The target is a glycosyltransferase from Actinomycetes.

Target sequence: MAGASVVIVPSRAGTFGLVALEAMAAGTPVVAYDVGNLPHLIADGGFNVPHRSRPDSLWRAAQRLLADPISYAAASRAAYHRSRDYWPALVANQLLKVVS

Starting nanobody binder, numbered sequentially along its chain: QVQLQESGGGLVQAGGSLRLSCAVSGSSISTLDMGWYRQAPGKQREFVASIITTGHTDYRDSVKGRFTISRDNAKNTVYLQMNSLKPEDTAVYYCNAEDFSLGRRPRLILYWGQGTQVTVSS

The two are predicted to dock like this:
Amino acid sequence: MAGASVVIVPSRAGTFGLVALEAMAAGTPVVAYDVGNLPHLIADGGFNVPHRSRPDSLWRAAQRLLADPISYAAASRAAYHRSRDYWPALVANQLLKVVS
Amino acid sequence: QVQLQESGGGLVQAGGSLRLSCAVSGSSISTLDMGWYRQAPGKQREFVASIITTGHTDYRDSVKGRFTISRDNAKNTVYLQMNSLKPEDTAVYYCNAEDFSLGRRPRLILYWGQGTQVTVSS
Repeated sequence: MAGASVVIVPSRAGTFGLVALEAMAAGTPVVAYDVGNLPHLIADGGFNVPHRSRPDSLWRAAQRLLADPISYAAASRAAYHRSRDYWPALVANQLLKVVS
Repeated sequence: QVQLQESGGGLVQAGGSLRLSCAVSGSSISTLDMGWYRQAPGKQREFVASIITTGHTDYRDSVKGRFTISRDNAKNTVYLQMNSLKPEDTAVYYCNAEDFSLGRRPRLILYWGQGTQVTVSS
């Protein structure tokens, strides 16, 4: 996969954002802390890191995933499929934020 | 399954030395990122030192030059050599292991020991 990448979501408050959803829809795995709704949103489409882990743990998780083609491919496929599960609900939620 | 047992804590005079040990069972430390944390009463647990699978080490600034983390893969044990101890080093010291479980569902699994008390008197 040319240009293989991951998205790191460094929020400890559980903020996910539309950018991360769009990355998953493109098959880009997400690496994030296991806080709030992030584990549910990411599911198998990335790497959920315990929030009490060391500050560099997100970076180490991203490096490990990028270095393992089998795990990366599985996470990429799962991210794509997961994004399709929540797209309508996420779009509705974002529209409510904009109009409120 | 993975268990960590700390030992070597105790009471020591300021300026003295202690060597903490963390014996690991249930997995080889060669595949784990190992570390030491500490927690003083009423304070948050804070990072002290780490040694990752490649052998790279990292230290909290306040202990650099005084503390040394090392490992012995044959004994499956991680050590923290603590020199020039200060009263502010007084805490319960915890061994920590981070297991990067890759495959179809990547996970970072944390393991903690029960802790060993280090008390530094002035």

Every structure and binding outcome here comes from prediction, and none has been measured.

## Design 1: Position 50

What does Ser50→Lys, in the binder's CDR2 loop, do to binding?

Result: Predicted binding is stronger, and this design becomes the running best. Ser50 hydrogen-bonds to target Arg54, whereas the longer, positive lysine forms a salt bridge with target Asp56. Binder Ile52 also comes to rest against target Arg60. These gains apparently outweigh the salt bridges lost, from binder Asp33 to target Arg64 and from binder Glu98 to target Arg54 and Arg60.

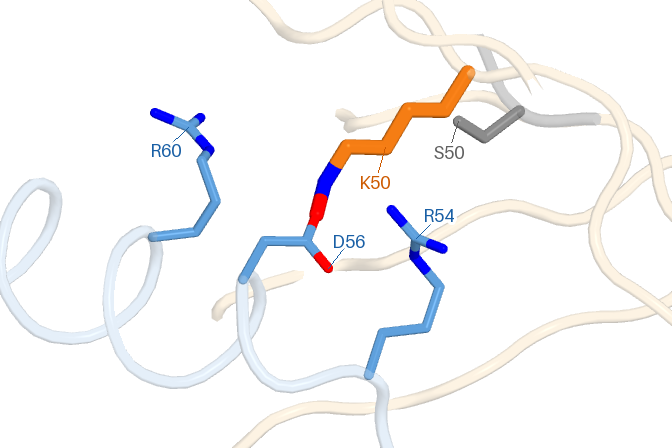
Ser50→Lys near target Arg54, Asp56 and Arg60, with the old side chain gray, the new one orange and target residues blue. Dashes in these pictures mark polar contacts in a single prediction; only those that persist from model to model count as bonds in the text.

## Design 2: Positions 53, 100 and 102

With Lys50 in place, how does Thr53→Val/Phe100→Asp/Leu102→Tyr, spanning CDR2 and CDR3, fare?

Result: Predicted binding is much weaker, and no reliable complex emerges. In the running best, Thr53 only grazes the target, but Phe100 lies against target Phe47, Arg60, Ala61 and Arg64, and Leu102 against target Phe47, Arg64 and Asp68. Replacing that well-packed ring with a small acid is a plausible cause, though the edits cannot be separated.

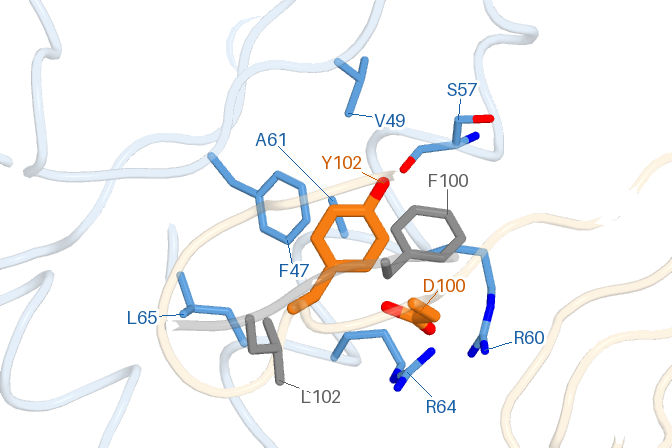
Phe100→Asp/Leu102→Tyr overlaid on the earlier pose, near target Phe47, Arg60, Ala61 and Arg64.

## Design 3: Position 102

What if the only edit is Leu102→Phe, in CDR3?

Result: Predicted binding is about the same, so Leu102 stays. The ring keeps target Phe47 and Arg64 as neighbours and exchanges Asp68 for Leu65 and Ser71. Target Asp44 gains packing from binder Pro106 but loses its salt bridge to binder Arg105. The site seems to have room for a larger hydrophobic residue.

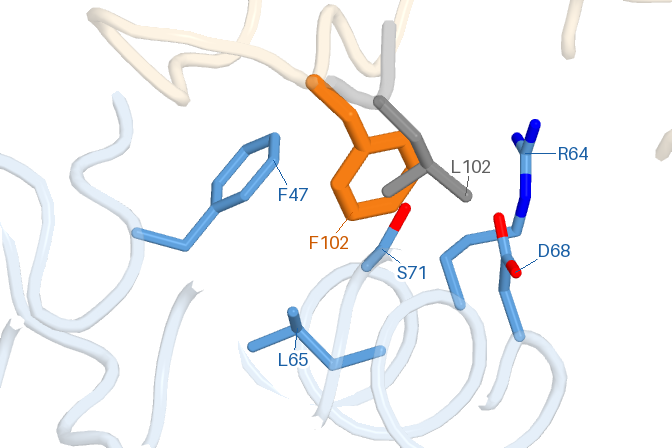
Leu102→Phe among target Phe47, Arg64, Leu65, Asp68 and Ser71.

## Design 4: Positions 98, 102 and 107

What should we expect from Glu98→Phe/Leu102→Ala/Arg107→Leu, all in CDR3?

Result: The combination is expected to hurt badly. The binder can no longer be placed with confidence. Beforehand, Glu98 just brushes target Ser57, and Arg107 target Phe47 and Asn48. Alanine probably gives up much of Leu102's packing, but removing the two charges may also matter.

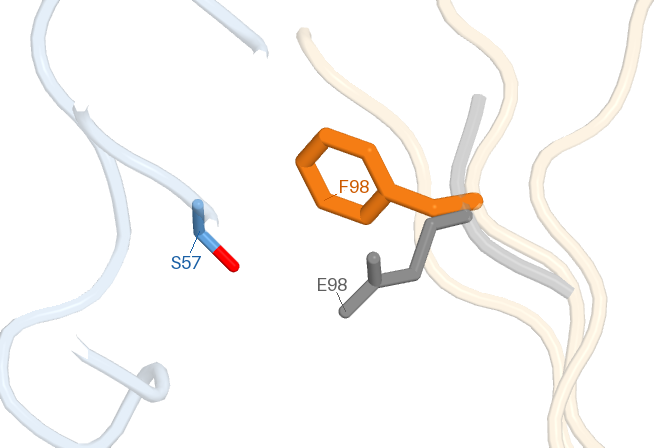
Glu98→Phe overlaid on the earlier pose, beside target Ser57.

## Design 5: Position 106

How does CDR3 respond to Pro106→Glu?

Result: Predicted binding is far weaker, with no dependable pose. Pro106 sits against target Phe47 in the running best. Glutamate would bring a charge to that nonpolar contact and release proline's constraint on the backbone, and either change could be costly.

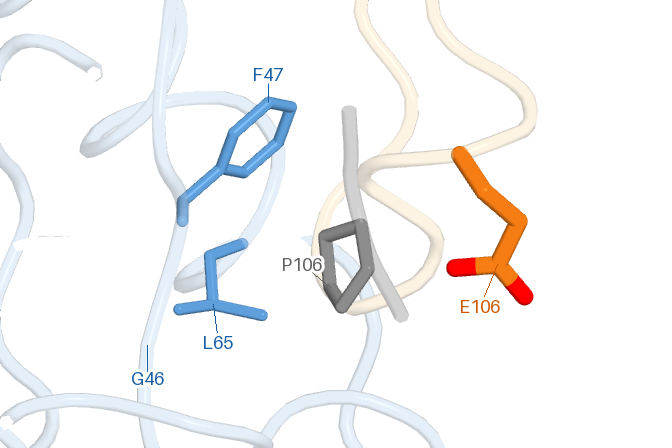
Pro106→Glu overlaid on the earlier pose, near target Gly46, Phe47 and Leu65.

## Design 6: Position 102

Does an acid elsewhere in CDR3, Leu102→Asp, help or hurt?

Result: It is expected to hurt greatly. Leucine's packing against target Phe47, Arg64 and Asp68 gives way to an uncertain complex. Aspartate might in principle pair with the arginine, but it is a poor partner for the aromatic ring and could repel the target's acid. This single edit suggests that position 102 needs nonpolar surface.

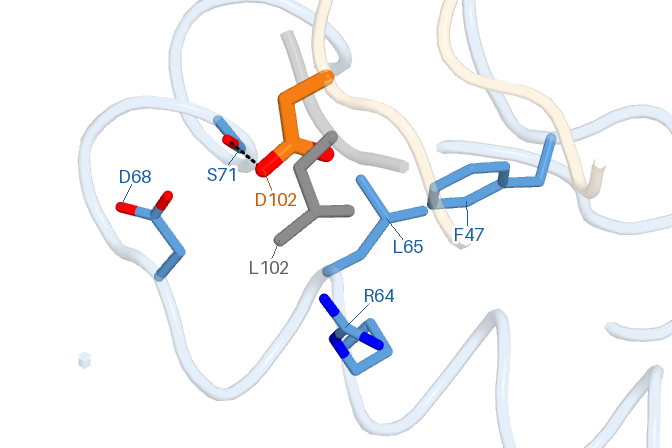
Leu102→Asp with target Phe47, Arg64, Leu65, Asp68 and Ser71.

## Design 7: Position 106

What happens with Pro106→Ile, which keeps this CDR3 position nonpolar?

Result: Again predicted binding is much weaker, and the binder finds no convincing position. Isoleucine should be chemically compatible with target Phe47, proline's partner. Since both a charged and a hydrophobic replacement fare poorly, proline's compact shape or its hold on the loop is probably what counts.

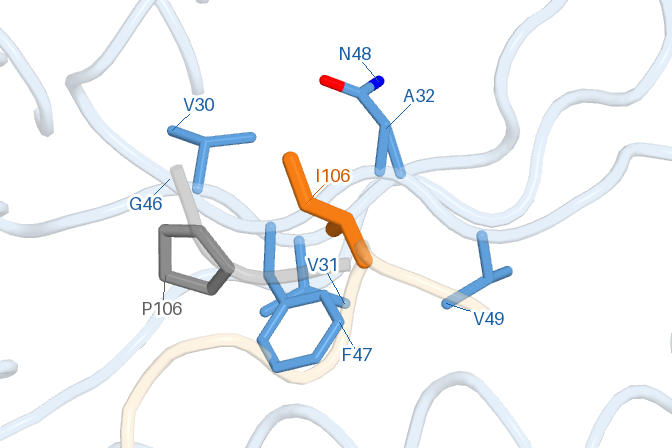
Pro106→Ile overlaid on the earlier pose, near target Gly46, Phe47, Asn48 and Val49.

## Design 8: Position 52

Back in CDR2, what comes of Ile52→Glu?

Result: Predicted binding is weaker. Isoleucine lies against target Arg60, while glutamate hardly meets it despite the opposite charge. Salt bridges return from binder Asp33 to target Arg64 and from binder Glu98 to target Arg60. However, binder Lys50 now sits near the like-charged Arg60, and binder Leu102 loses its packing on Arg64. Nonpolar contact with these arginines seems worth more here than the recovered charge pairs.

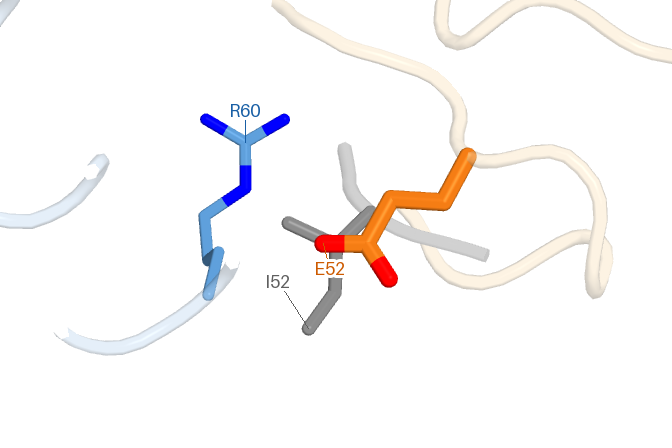
Ile52→Glu beside target Arg60.

## Design 9: Positions 101, 104 and 108

Which way does the CDR3 set Ser101→Thr/Arg104→Tyr/Leu108→Phe move the prediction?

Result: These edits are expected to hurt. Residue 101 skims target Phe47 before and after, and residue 104 shifts its faint contact from target Asp44 to Ile70 and Ala74. Phe108 keeps leucine's packing on target Val49 and Pro50 and adds Phe47 and Ser57. The contacts do not explain the decline.

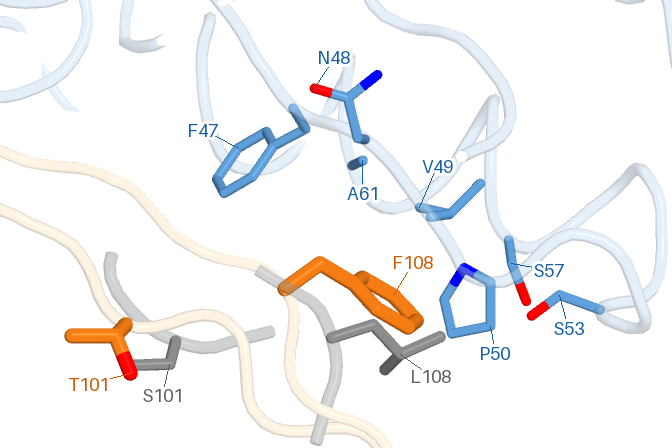
Ser101→Thr/Leu108→Phe near target Phe47, Val49, Pro50 and Ser57.

## Design 10: Positions 33, 50 and 106

What about one edit in each CDR, Asp33→Trp/Lys50→Tyr/Pro106→Leu?

Result: Much weaker binding is predicted, without a trustworthy structure. The new side chains cannot make the salt bridges from binder Asp33 to target Arg60 or from binder Lys50 to target Asp56. The proline against target Phe47 also goes, which designs 5 and 7 suggest could be enough by itself.

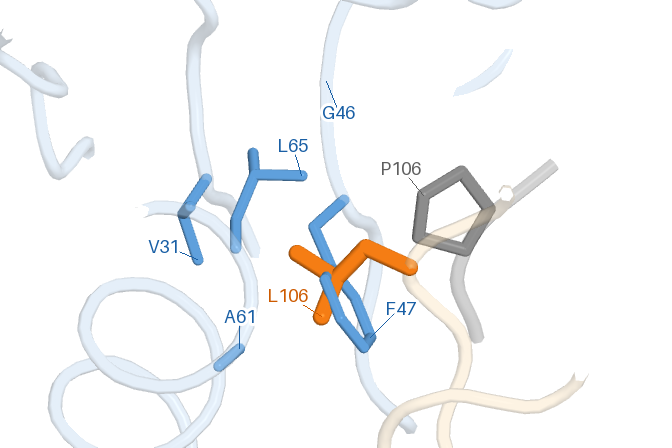
Pro106→Leu overlaid on the earlier pose, near target Gly46, Phe47, Ala61 and Leu65.

## Design 11: Position 108

How does Leu108→Trp, in CDR3, fare on its own?

Result: Predicted binding is far weaker, and the binder's placement becomes unclear. Leucine fits against target Val49 and Pro50, where tryptophan may be too bulky. The milder decline with phenylalanine in design 9 is consistent with a size limit, although other edits accompany it.

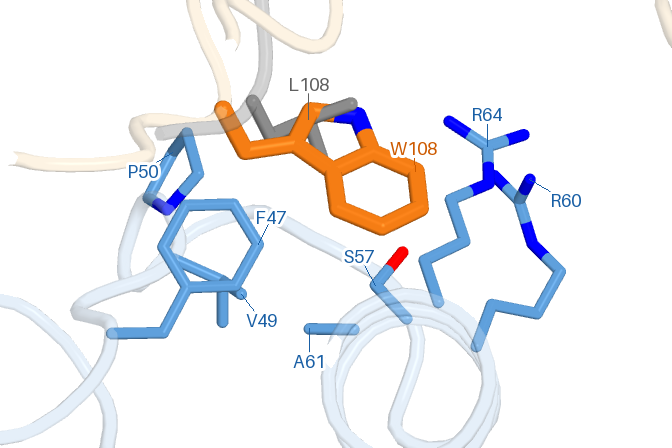
Leu108→Trp with target Phe47, Val49, Pro50 and Ser57.

## Design 12: Position 104

What is the effect of removing a CDR3 charge with Arg104→Asn?

Result: Predicted binding is essentially unchanged, and design 1 remains the running best. Arginine has only a glancing contact with target Asp44, as asparagine does with target Asp44 and Ala74. Neither seems to contribute much.

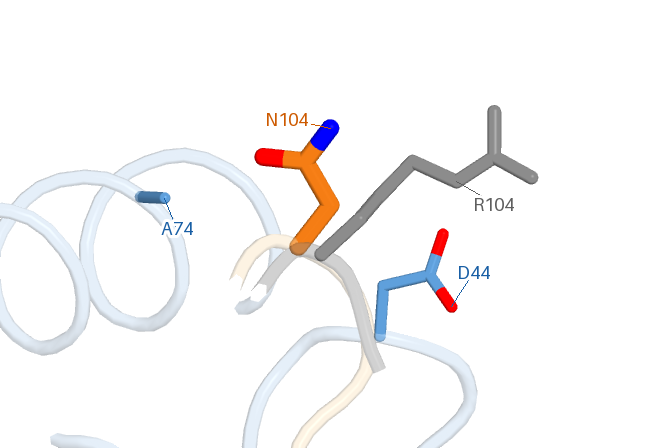
Arg104→Asn near target Asp44 and Ala74.

## Design 13: Positions 102, 105 and 107

Where does Leu102→Pro/Arg105→Gly/Arg107→Tyr, within CDR3, leave the binder?

Result: The set is expected to hurt severely. No credible complex is found. Arg107 has little contact to lose, but the other edits remove the leucine against target Phe47, Arg64 and Asp68 and the arginine that pairs with target Asp44. A new proline and glycine could also reshape the loop, so the cause stays open.

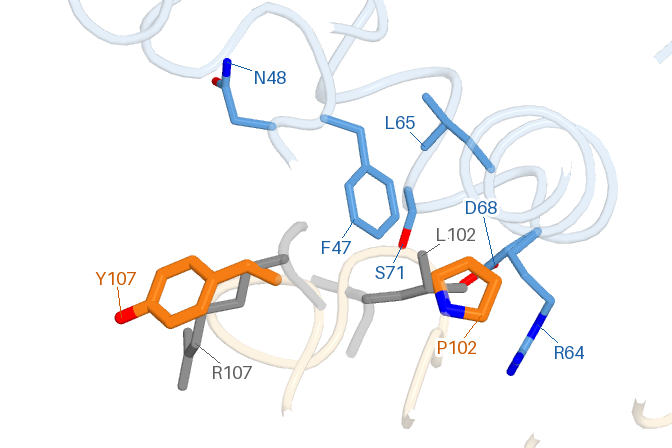
Leu102→Pro/Arg107→Tyr overlaid on the earlier pose, near target Phe47, Asn48, Arg64 and Asp68.

## Design 14: Position 100

What does adding a hydroxyl in CDR3, through Phe100→Tyr, do?

Result: The edit is expected to help, and it joins Lys50 in the running best. Tyrosine preserves the ring's packing against target Phe47, Arg60, Ala61 and Arg64 and extends it to Ser57. Binder Leu102 also picks up target Leu65. A ring with a polar tip appears to suit a nonpolar patch bordered by serine.

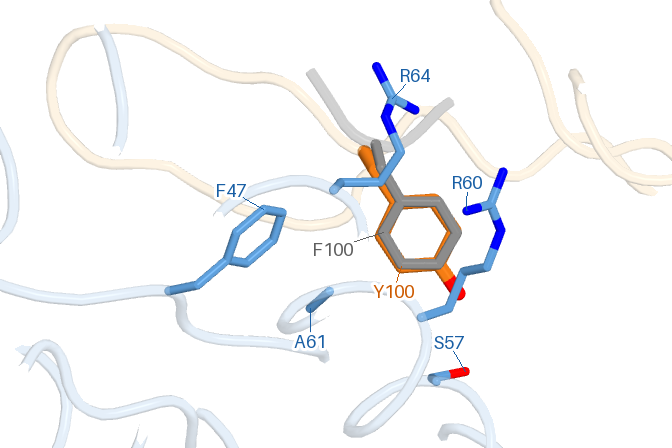
Phe100→Tyr among target Phe47, Ser57, Arg60, Ala61 and Arg64.

## Design 15: Positions 100, 102 and 105

From this running best, what follows the CDR3 edits Tyr100→Ser/Leu102→Trp/Arg105→Tyr?

Result: Predicted binding is much weaker, leaving no reliable pose to inspect. In the running best, Leu102 rests on target Phe47, Arg64, Leu65 and Asp68, while Arg105 now only brushes target Asp44. Serine cannot cover the broad patch under Tyr100, so losing the ring is a likely cause, as in design 2, though neither design isolates it.

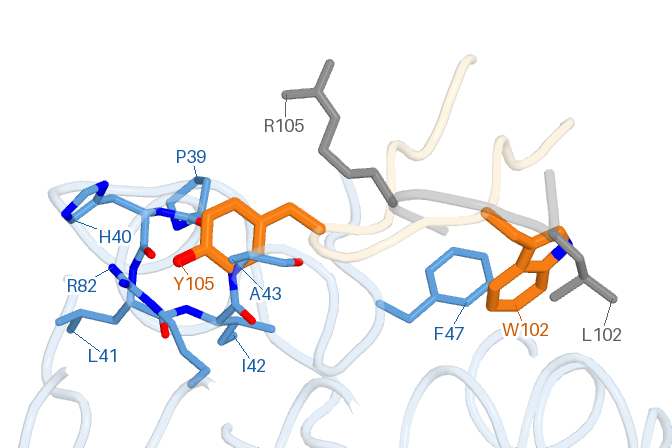
Leu102→Trp/Arg105→Tyr overlaid on the earlier pose, near target residues including Ile42, Ala43 and Phe47.

## Design 16: Positions 53, 102 and 105

How does Thr53→Asp/Leu102→Trp/Arg105→Gly, across CDR2 and CDR3, compare?

Result: Predicted binding is stronger, and all three edits enter the running best. Where Thr53 hydrogen-bonds to target Arg60, Asp53 forms salt bridges with both Arg60 and Arg64 and lies against the latter. Trp102 gives up leucine's packing on target Arg64 and Asp68, keeps Phe47 and Leu65, and reaches Asp44, Ser71, Ala74 and Ala75. It also hydrogen-bonds to the target backbone at Asp44 and Gly46. Residue 105 stays marginal, grazing target Phe47 instead of Asp44.

Elsewhere, binder Ser101 and the backbone of binder Thr31 gain hydrogen bonds to target Arg64. Binder Pro106 moves from target Phe47 to Ala43, and binder Leu110 loses its packing on target Pro50. Both the charge pairing and tryptophan's broad ring plausibly contribute, but no single edit can take the credit.

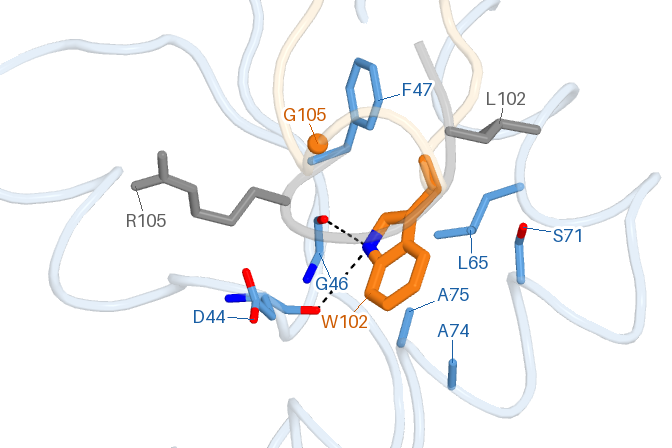
Leu102→Trp/Arg105→Gly among target Asp44, Gly46, Phe47, Leu65, Ser71, Ala74 and Ala75.

## What does this target want?

The best design overall is design 16, with far stronger predicted binding than the start. It carries Ser50→Lys/Thr53→Asp/Phe100→Tyr/Leu102→Trp/Arg105→Gly.

Its sequence: QVQLQESGGGLVQAGGSLRLSCAVSGSSISTLDMGWYRQAPGKQREFVAKIIDTGHTDYRDSVKGRFTISRDNAKNTVYLQMNSLKPEDTAVYYCNAEDYSWGRGPRLILYWGQGTQVTVSS

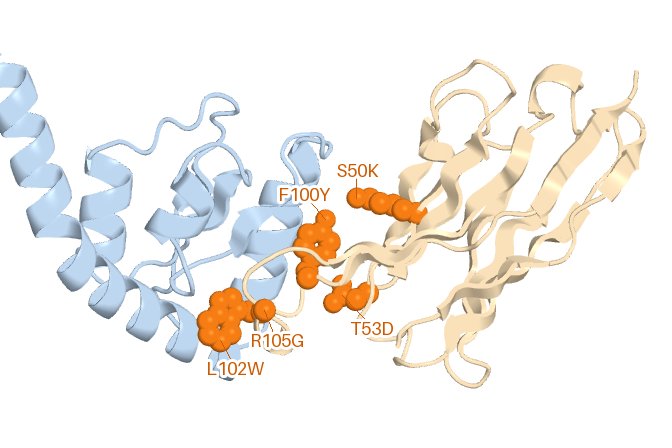
The whole final complex, with the target pale blue, the binder pale orange and side chains that differ from the start as orange spheres.

The predictions favor a CDR3 that covers the surface around target Phe47. That means tyrosine at binder position 100, which hydrogen-bonds to target Ser57 in the final model, and a sizeable hydrophobic residue at 102, tryptophan in the best combination. Binder Pro106 and Leu108 are worth keeping, as both pack against the target and make backbone hydrogen bonds with its Asn48.

In CDR1 and CDR2, the predictions favor well-placed charges: binder Lys50 opposite target Asp56, binder Asp33 opposite target Arg60, and binder Asp53 opposite target Arg60 and Arg64. Binder position 52 does better with nonpolar isoleucine.

They argue against an acid at binder position 52 or 102, replacing Pro106, or tryptophan at 108. Less directly, they warn against losing the ring at 100. The binder's arginines at 104 and 105 appear dispensable, the latter at least alongside Asp53 and Trp102.